Researcher: This site asks a binder to satisfy two kinds of chemistry: an exposed strand edge that offers backbone hydrogen bonds, and a neighbouring helix where greasy and acidic side chains sit together. The target is heme-binding protein 2 from Engystomops pustulosus, possibly just one domain of it.

Target sequence: MLAYRTSPLTSTVNKNPRKTGPPARTKLDIPEEYQHPAFCNGVECPKYRLVKKYPGFEHREYDATKWVSTPVTLDDEGTEAAYINLFKYINGSNSEGMHLSITSPVVVSFKLGYREPKTGTMSIFLSANLKNPPAPLNSNTFLQSYPKASLYVK

Starting minibinder sequence: MSEPLSLEDDDTIIFLFYYKRLKDGTLVIPDAGYVRPPKKAKELERILKKFLKGLEKVLKFFSKNGEFSPRER

Backbone model:
């Protein structure tokens, strides 16, 4: 039923009172203050600064990031296969046998056209501390580097 | 292979799934989101739910064992 968050656990994520964020520092502040959002629950996420908040979504500016990616067929079996490929990379199926720390998010990107999408790309964010990610061993798994980016996120 | 798509393309949908680690070490996905605001009614919700269900299945197996049986079915 509750697909997204109402775990019975006491998550700090949903305890934002009606306060709309931190003290007023929206002007002269130099944007060295990257966000560490509660929805990451202590799991490392890509660093960003808040550009603007809209009703129902926000505009973020992300630092450059690195990802491990694989094609995904947009069905149940394809989603499972893609995720396993990426998790194997995280867990040592890479050129250095490294076990990488768990990070968020998992990202799925695809084009939503007139027809149902057949394939997309699934990616896992690699820790910002990992300067030189090891190469994947699986031929359909690849590394991607993204420059600083603007995103509109709900 | 697909190259990274521009985040300002109206046709590109990006789903984000965030983990939470419970005290027993289990990983769950309490939050999901979109990169851009939805324009196409509830279609995106159906697609998101489909992905979430599939990911929850795999995550459940992975959390318990860290191993996975081949799925050649």

Modeller: All the structures and binding outcomes here are computed, not measured. The binder's first strand pairs with the target's edge through Ile13, Phe15, Phe17 and Tyr19, while its helix lies against the target's Thr79, Glu80, Tyr83 and Phe87. Each mutant is built on the current lead and compared with it, beginning with this design.

Researcher: What does R71M do? The binder's Arg71 is a loop residue with no stable target contact.

Modeller: Predicted binding is essentially unchanged, and the starting design stays. The binder sits a little differently, but methionine finds no partner either, so the lost charge seems unimportant.

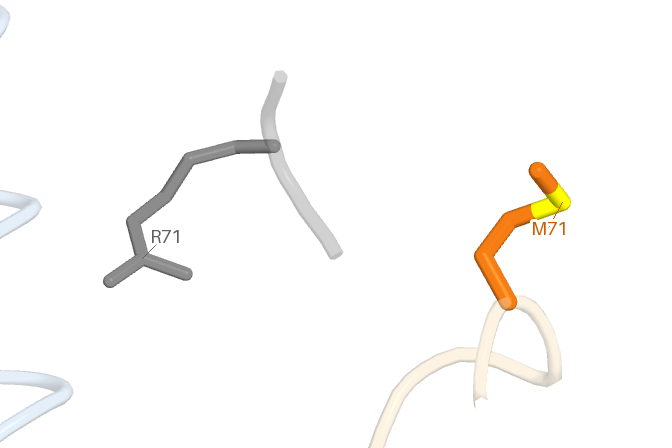
R71M with the old binder overlaid on the new pose, old side chain gray and new orange; target residues, blue in these close-ups, are too distant to appear. These views use one predicted model apiece and draw its polar contacts as dashes; the text goes by what most predictions agree on, which may be fewer bonds.

Researcher: And I14V? Ile14, in the binder's first strand, only grazes the target's Val107, Val108 and Ser109.

Modeller: Predicted affinity is about level. Valine brushes the same residues and also suits a strand, so the missing carbon probably contributed little.

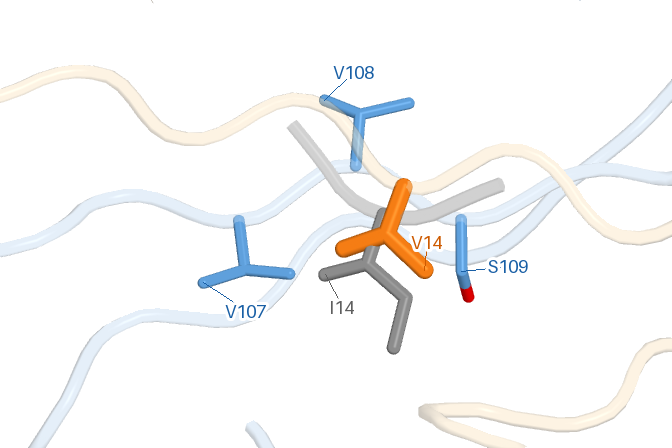
I14V beside the target's Val107, Val108 and Ser109.

Researcher: What about D11S, F17L and P37N together? The binder's Asp11 makes a backbone hydrogen bond with the target's Leu112. Phe17 makes one with the target's Val106 and rests against it, while Pro37 has no lasting contact.

Modeller: This mutant underperforms in silico and is dropped. It cannot be placed reliably on the target. Leucine may cover the strand less well than an aromatic ring, but either loop edit could also be responsible.

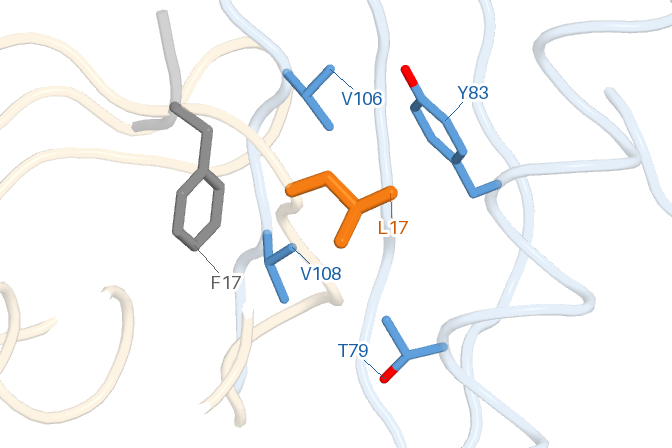
F17L overlaid on the earlier design's pose, with the target's Thr79, Tyr83, Val106 and Val108.

Researcher: How do S2Y and F68E fare? Both are in binder loops: Ser2 has no regular partner, and Phe68 leans on the target's Ile84.

Modeller: Predicted binding is much the same, so neither is kept. Neither new residue holds on to the target, which suggests that the ring's contact with Ile84 is dispensable here.

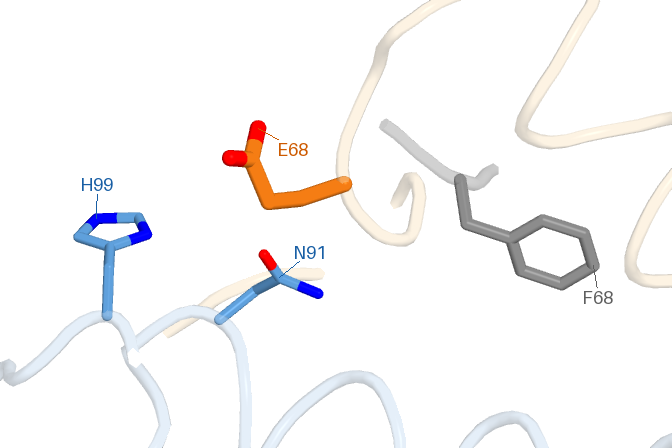
F68E with the target's Asn91 and His99, the old binder overlaid on the new pose.

Researcher: Consider L52M. Leu52 is in the binder's helix and makes no consistent target contact.

Modeller: Predicted affinity holds about steady. Methionine stays out of the interface too, and both side chains are hydrophobic and comfortable in a helix.

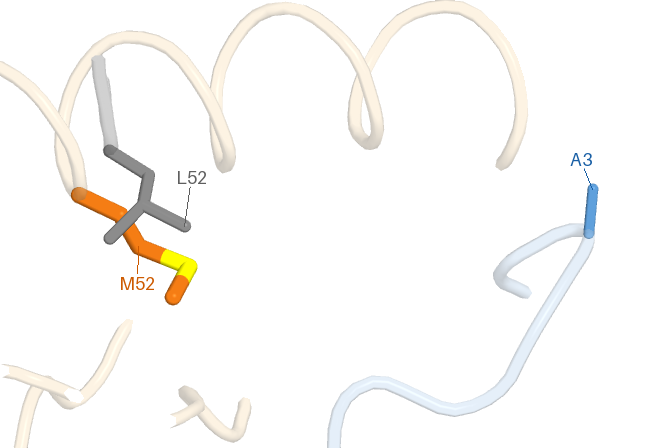
L52M near the target's Ala3.

Researcher: G33D puts an acid on the binder's third strand, where Gly33 does not engage the target. What happens?

Modeller: Predicted binding is about unchanged, and the lead stays. Aspartate forms no persistent contact, so its charge apparently goes unused.

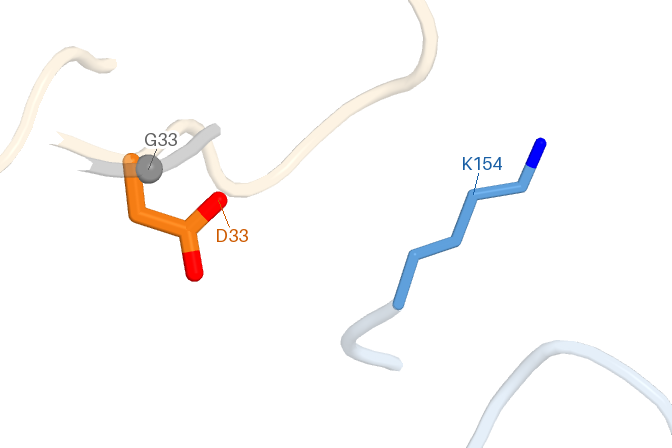
G33D near the target's Lys154.

Researcher: And R71V, at the binder's unpartnered loop arginine?

Modeller: It is predicted to bind about equally well. A small branched side chain makes no more contact than the long charged one.

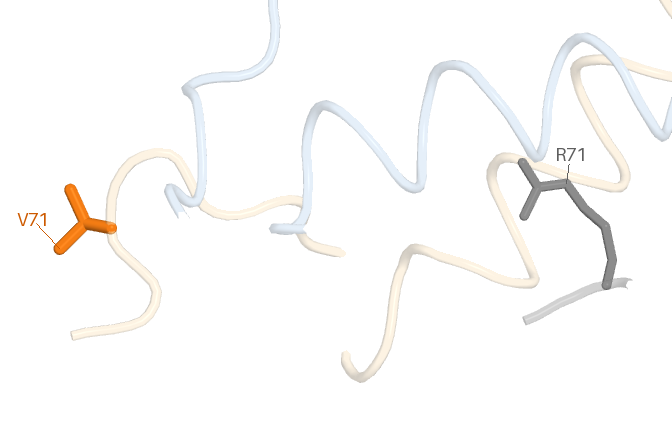
R71V with the old binder overlaid on the new pose and no target residue close enough to draw.

Researcher: Take F17K with Y19V. The binder's Phe17 pairs with the target's Val106. Tyr19 hydrogen-bonds to the target's Tyr83 and, through its backbone, Ser104, and lies against Tyr83, Phe87, Ile102 and Val106.

Modeller: Predicted affinity falls, and the mutant is set aside. No dependable bound arrangement emerges. Lysine would bring a charge onto a hydrophobic surface, and valine shortens the other side chain considerably, but their effects cannot be separated.

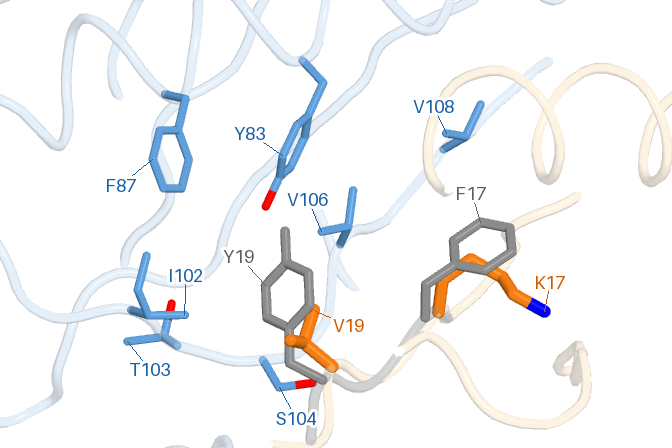
Y19V and F17K with the target's Tyr83, Phe87, Ile102, Thr103, Ser104, Val106 and Val108.

Researcher: What of G54A with K57R? Gly54 and Lys57 are in the binder's helix, neither in regular contact with the target.

Modeller: Predicted affinity rises, and this becomes the current lead. Ala54 meets the target's Thr79, and Arg57 forms salt bridges with its Asp76 and Glu80. As the binder resettles, its Phe17 also reaches the target's Val108. Alanine probably steadies the helix and fills a small gap, while arginine's broad charged group suits acids one helical turn apart. The credit belongs to the pair.

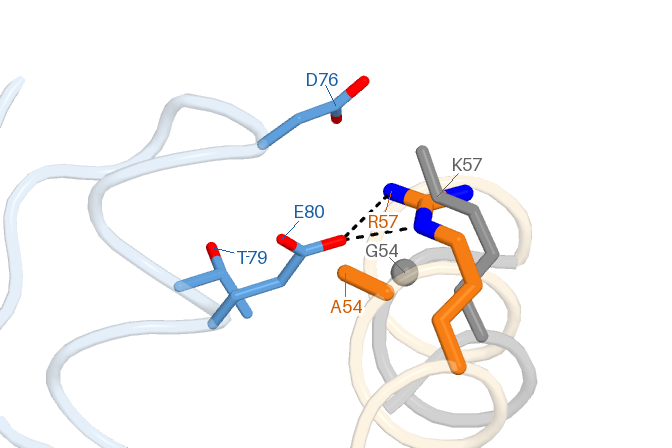
G54A and K57R with the target's Asp76, Thr79 and Glu80.

Researcher: Now P4W with Y18T? The binder's Pro4 rests on the target's Tyr146, and Tyr18 lies against its Phe39, Cys40, Cys45, Ser104 and Pro105.

Modeller: Predicted binding is reduced, so the current lead stands. The mutant's placement is too uncertain to read contacts from. Threonine probably cannot cover the patch that tyrosine did, though the bulky tryptophan could also interfere.

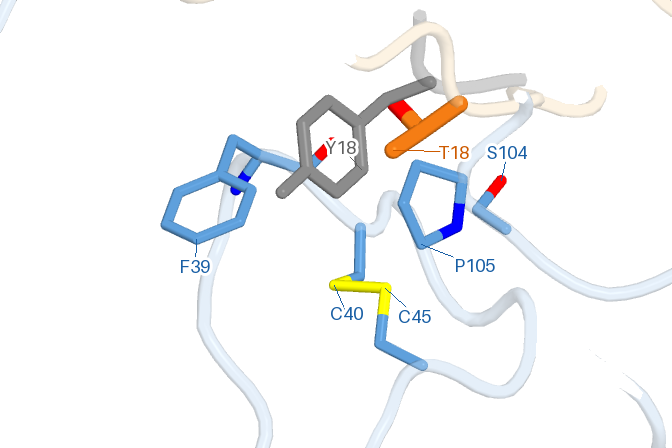
Y18T overlaid on the earlier design's pose, with the target's Phe39, Cys40, Cys45, Ser104 and Pro105.

Researcher: How about G33R, V35I and F62L? In this lead, the binder's Gly33 skims the target's Leu2, Val35 touches its Thr6, and the helix residue Phe62 sits against its Ile84 and Phe87.

Modeller: The mutant outperforms the current lead in silico and replaces it. Arg33 lies against the target's Phe39, Ile35 has no stable partner, and Leu62 contacts the target's Tyr83 and Phe87. Elsewhere, binder Tyr19 gains packing with target Tyr83, Leu44 with Leu112, and Leu55 with Thr79, although binder Arg46 loses a salt bridge to Glu116. Arginine can lie along an aromatic ring, and leucine may let the helices fit more snugly, but no edit is isolated.

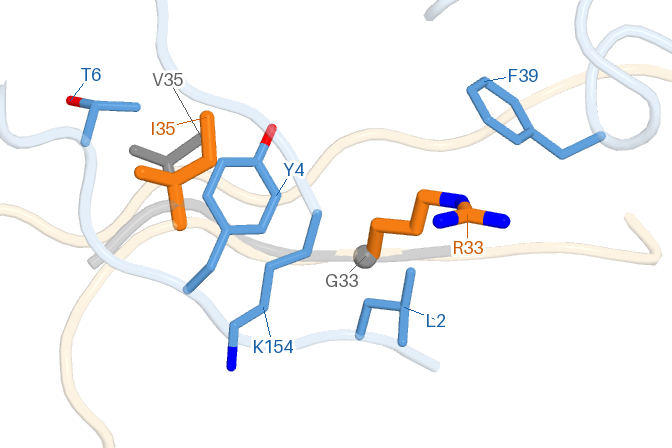
V35I and G33R with the target's Leu2, Tyr4, Thr6, Phe39 and Lys154.

Researcher: What follows from F17M and L62M? The binder's Phe17 now covers the target's Val106 and Val108, and Leu62 its Tyr83 and Phe87.

Modeller: Predicted affinity is lower, and both edits are discarded. Met17 keeps the backbone bond and packing with Val106 but loses Val108, while Met62 retains only Phe87. Binder Phe15, Tyr19 and Leu44 also lose packing with target Phe110, Ser104 and Leu112, respectively. Flexible methionines may fill these spaces less firmly, so hydrophobicity alone seems insufficient.

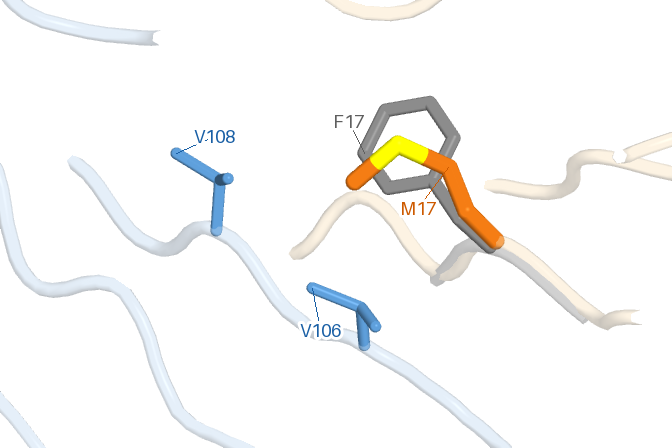
F17M with the target's Val106 and Val108.

Researcher: And R71Q, with the binder's Arg71 still clear of the target?

Modeller: Predicted binding is effectively unchanged. Glutamine makes no lasting contact either, so this position seems indifferent to the chemistries tried.

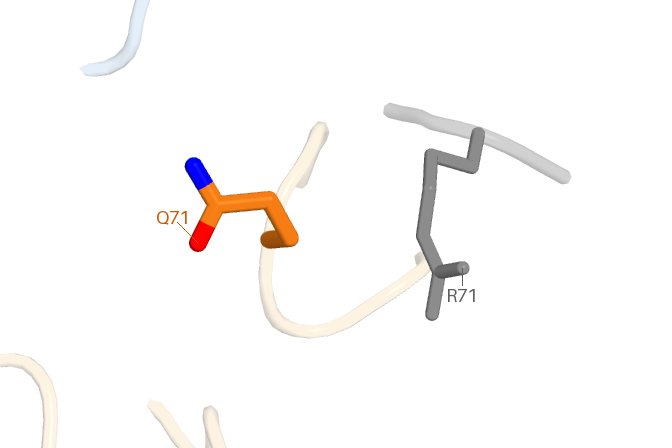
R71Q with the old binder overlaid on the new pose and no target residue within drawing range.

Researcher: What does V58R do? Val58, in the binder's helix, sits against the target's Glu80, Tyr83 and Ile84.

Modeller: Predicted affinity falls sharply, and valine stays. Arginine keeps those neighbours and even adds a salt bridge to Glu80. The binder moves, however: its Lys40 and Phe68 gain target Leu112 and Ile102, while its Tyr19 and Leu44 lose packing with Ser104 and Leu112. A long charged side chain probably fits poorly between the helices, at a cost the salt bridge cannot repay.

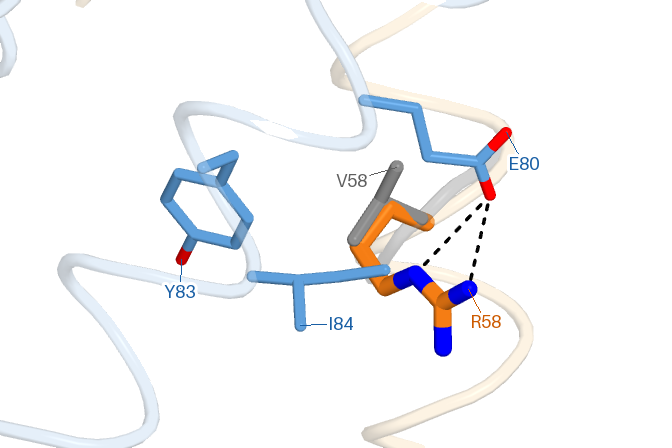
V58R with the target's Glu80, Tyr83 and Ile84.

Researcher: Consider T12R, F17Y and Y34L. The binder's Thr12 grazes the target's Phe110 and Lys111, Phe17 covers its Val106 and Val108, and Tyr34 just reaches its Tyr4.

Modeller: This mutant is predicted to bind worse and is not kept. Arg12 only brushes the target's strand, Leu34 has no partner, and Tyr17 preserves phenylalanine's contacts. Binder Tyr19 loses packing with target Ser104, and Leu62 with Tyr83. A hydroxyl in greasy surroundings, or arginine near the target's Lys111, might be costly, but the contacts do not identify the cause.

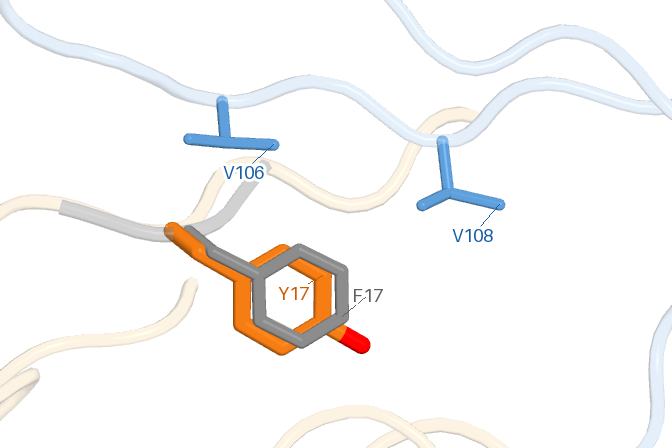
F17Y with the target's Val106 and Val108.

Researcher: And F17T with A54K? The binder's Phe17 lies on those same target valines, and Ala54 touches the target's Thr79.

Modeller: Predicted affinity is much lower, with no trustworthy bound structure, so the current lead remains. Threonine would leave hydrophobic surface uncovered, and lysine may crowd a spot where alanine fits. Either or both could matter.

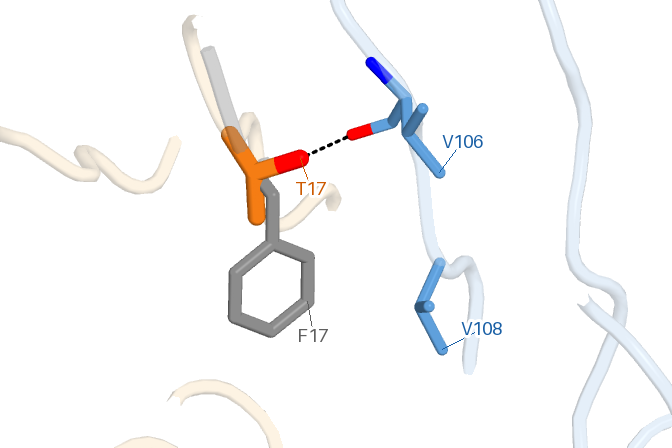
F17T with the target's Val106 and Val108.

Researcher: How does F51V fare? Phe51, in the binder's helix, presses against the target's Leu74, Thr79 and Val108.

Modeller: Predicted binding is improved, making this the current lead. Valine only skims those residues, but binder Leu44 gains target Phe110, and Ile47 gains Pro117. The ring may have been propping the helix away, so that a smaller side chain lets other positions settle in.

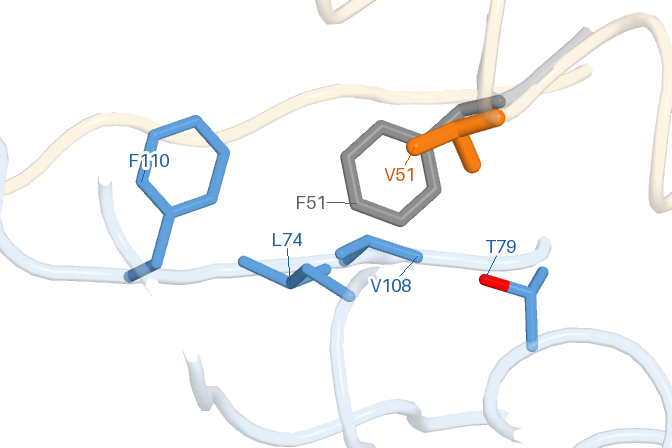
F51V with the target's Leu74, Thr79, Val108 and Phe110.

Researcher: What about I13V with Y19L? The binder's Ile13 pairs with the backbone of target Phe110 and touches Phe110 and Leu112. Tyr19 hydrogen-bonds to target Tyr83 and Ser104, and also contacts Val43, Ile102, Thr103 and Val106.

Modeller: Predicted affinity is higher, and both edits are carried forward. Val13 keeps isoleucine's contacts, while Leu19 retains just the backbone bond to Ser104. Binder Phe15 gains target Val108, and Ala54 gains Asp76. Less bulk may allow closer seating, though the contacts do not fully explain the gain. Tyrosine is evidently not essential here, so losing its ring need not explain the F17K and Y19V result.

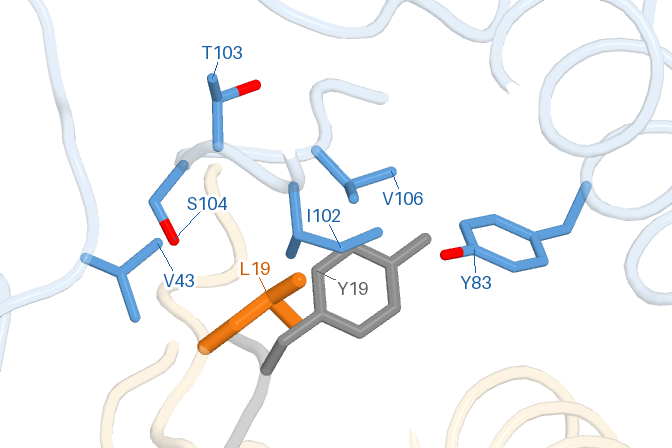
Y19L with the target's Val43, Tyr83, Ile102, Thr103, Ser104 and Val106.

Researcher: Which design is best overall?

Modeller: That one, carrying I13V, Y19L, G33R, V35I, F51V, G54A, K57R and F62L. It is predicted to bind far better than the start, with a confidently modelled interface.

Its sequence is: MSEPLSLEDDDTVIFLFYLKRLKDGTLVIPDARYIRPPKKAKELERILKKVLKALERVLKFLSKNGEFSPRER

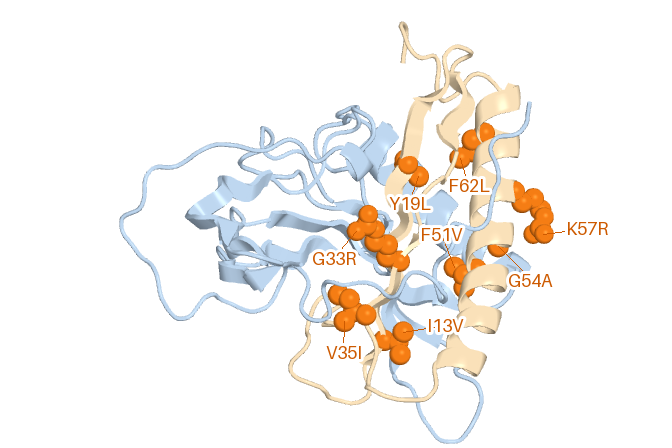
The final complex, target pale blue and binder pale orange, with side chains that differ from the start as orange spheres.

Researcher: So what does this target want from a binder?

Modeller: The predictions favor a strand whose backbone pairs with the target's Ser104, Val106, Val108, Phe110 and Leu112, with hydrophobic side chains at binder positions 13, 15 and 17. Keeping Phe17 looks prudent: every mutant replacing it has lower predicted affinity, though all carry other edits. Binder Tyr18 and Arg33 cover the target's Phe39, with the same caution about crediting either alone.

Along the binder's helix, they favor modest nonpolar side chains: valine at 51 and 58, alanine at 54 and leucine at 62, facing the target's stretch from Leu74 to Phe87. Binder Leu44 and Ile47 cover the target's Phe110, and Arg57 supplies positive charge beside its Asp76 and Glu80.

They disfavor a bulky ring at binder position 51, arginine at 58 and possibly lysine at 17 or 54, and the edits tried at 14, 52 and 71 make little difference. Here, the fit of the whole strand and helix appears to matter more than the contacts of any one side chain.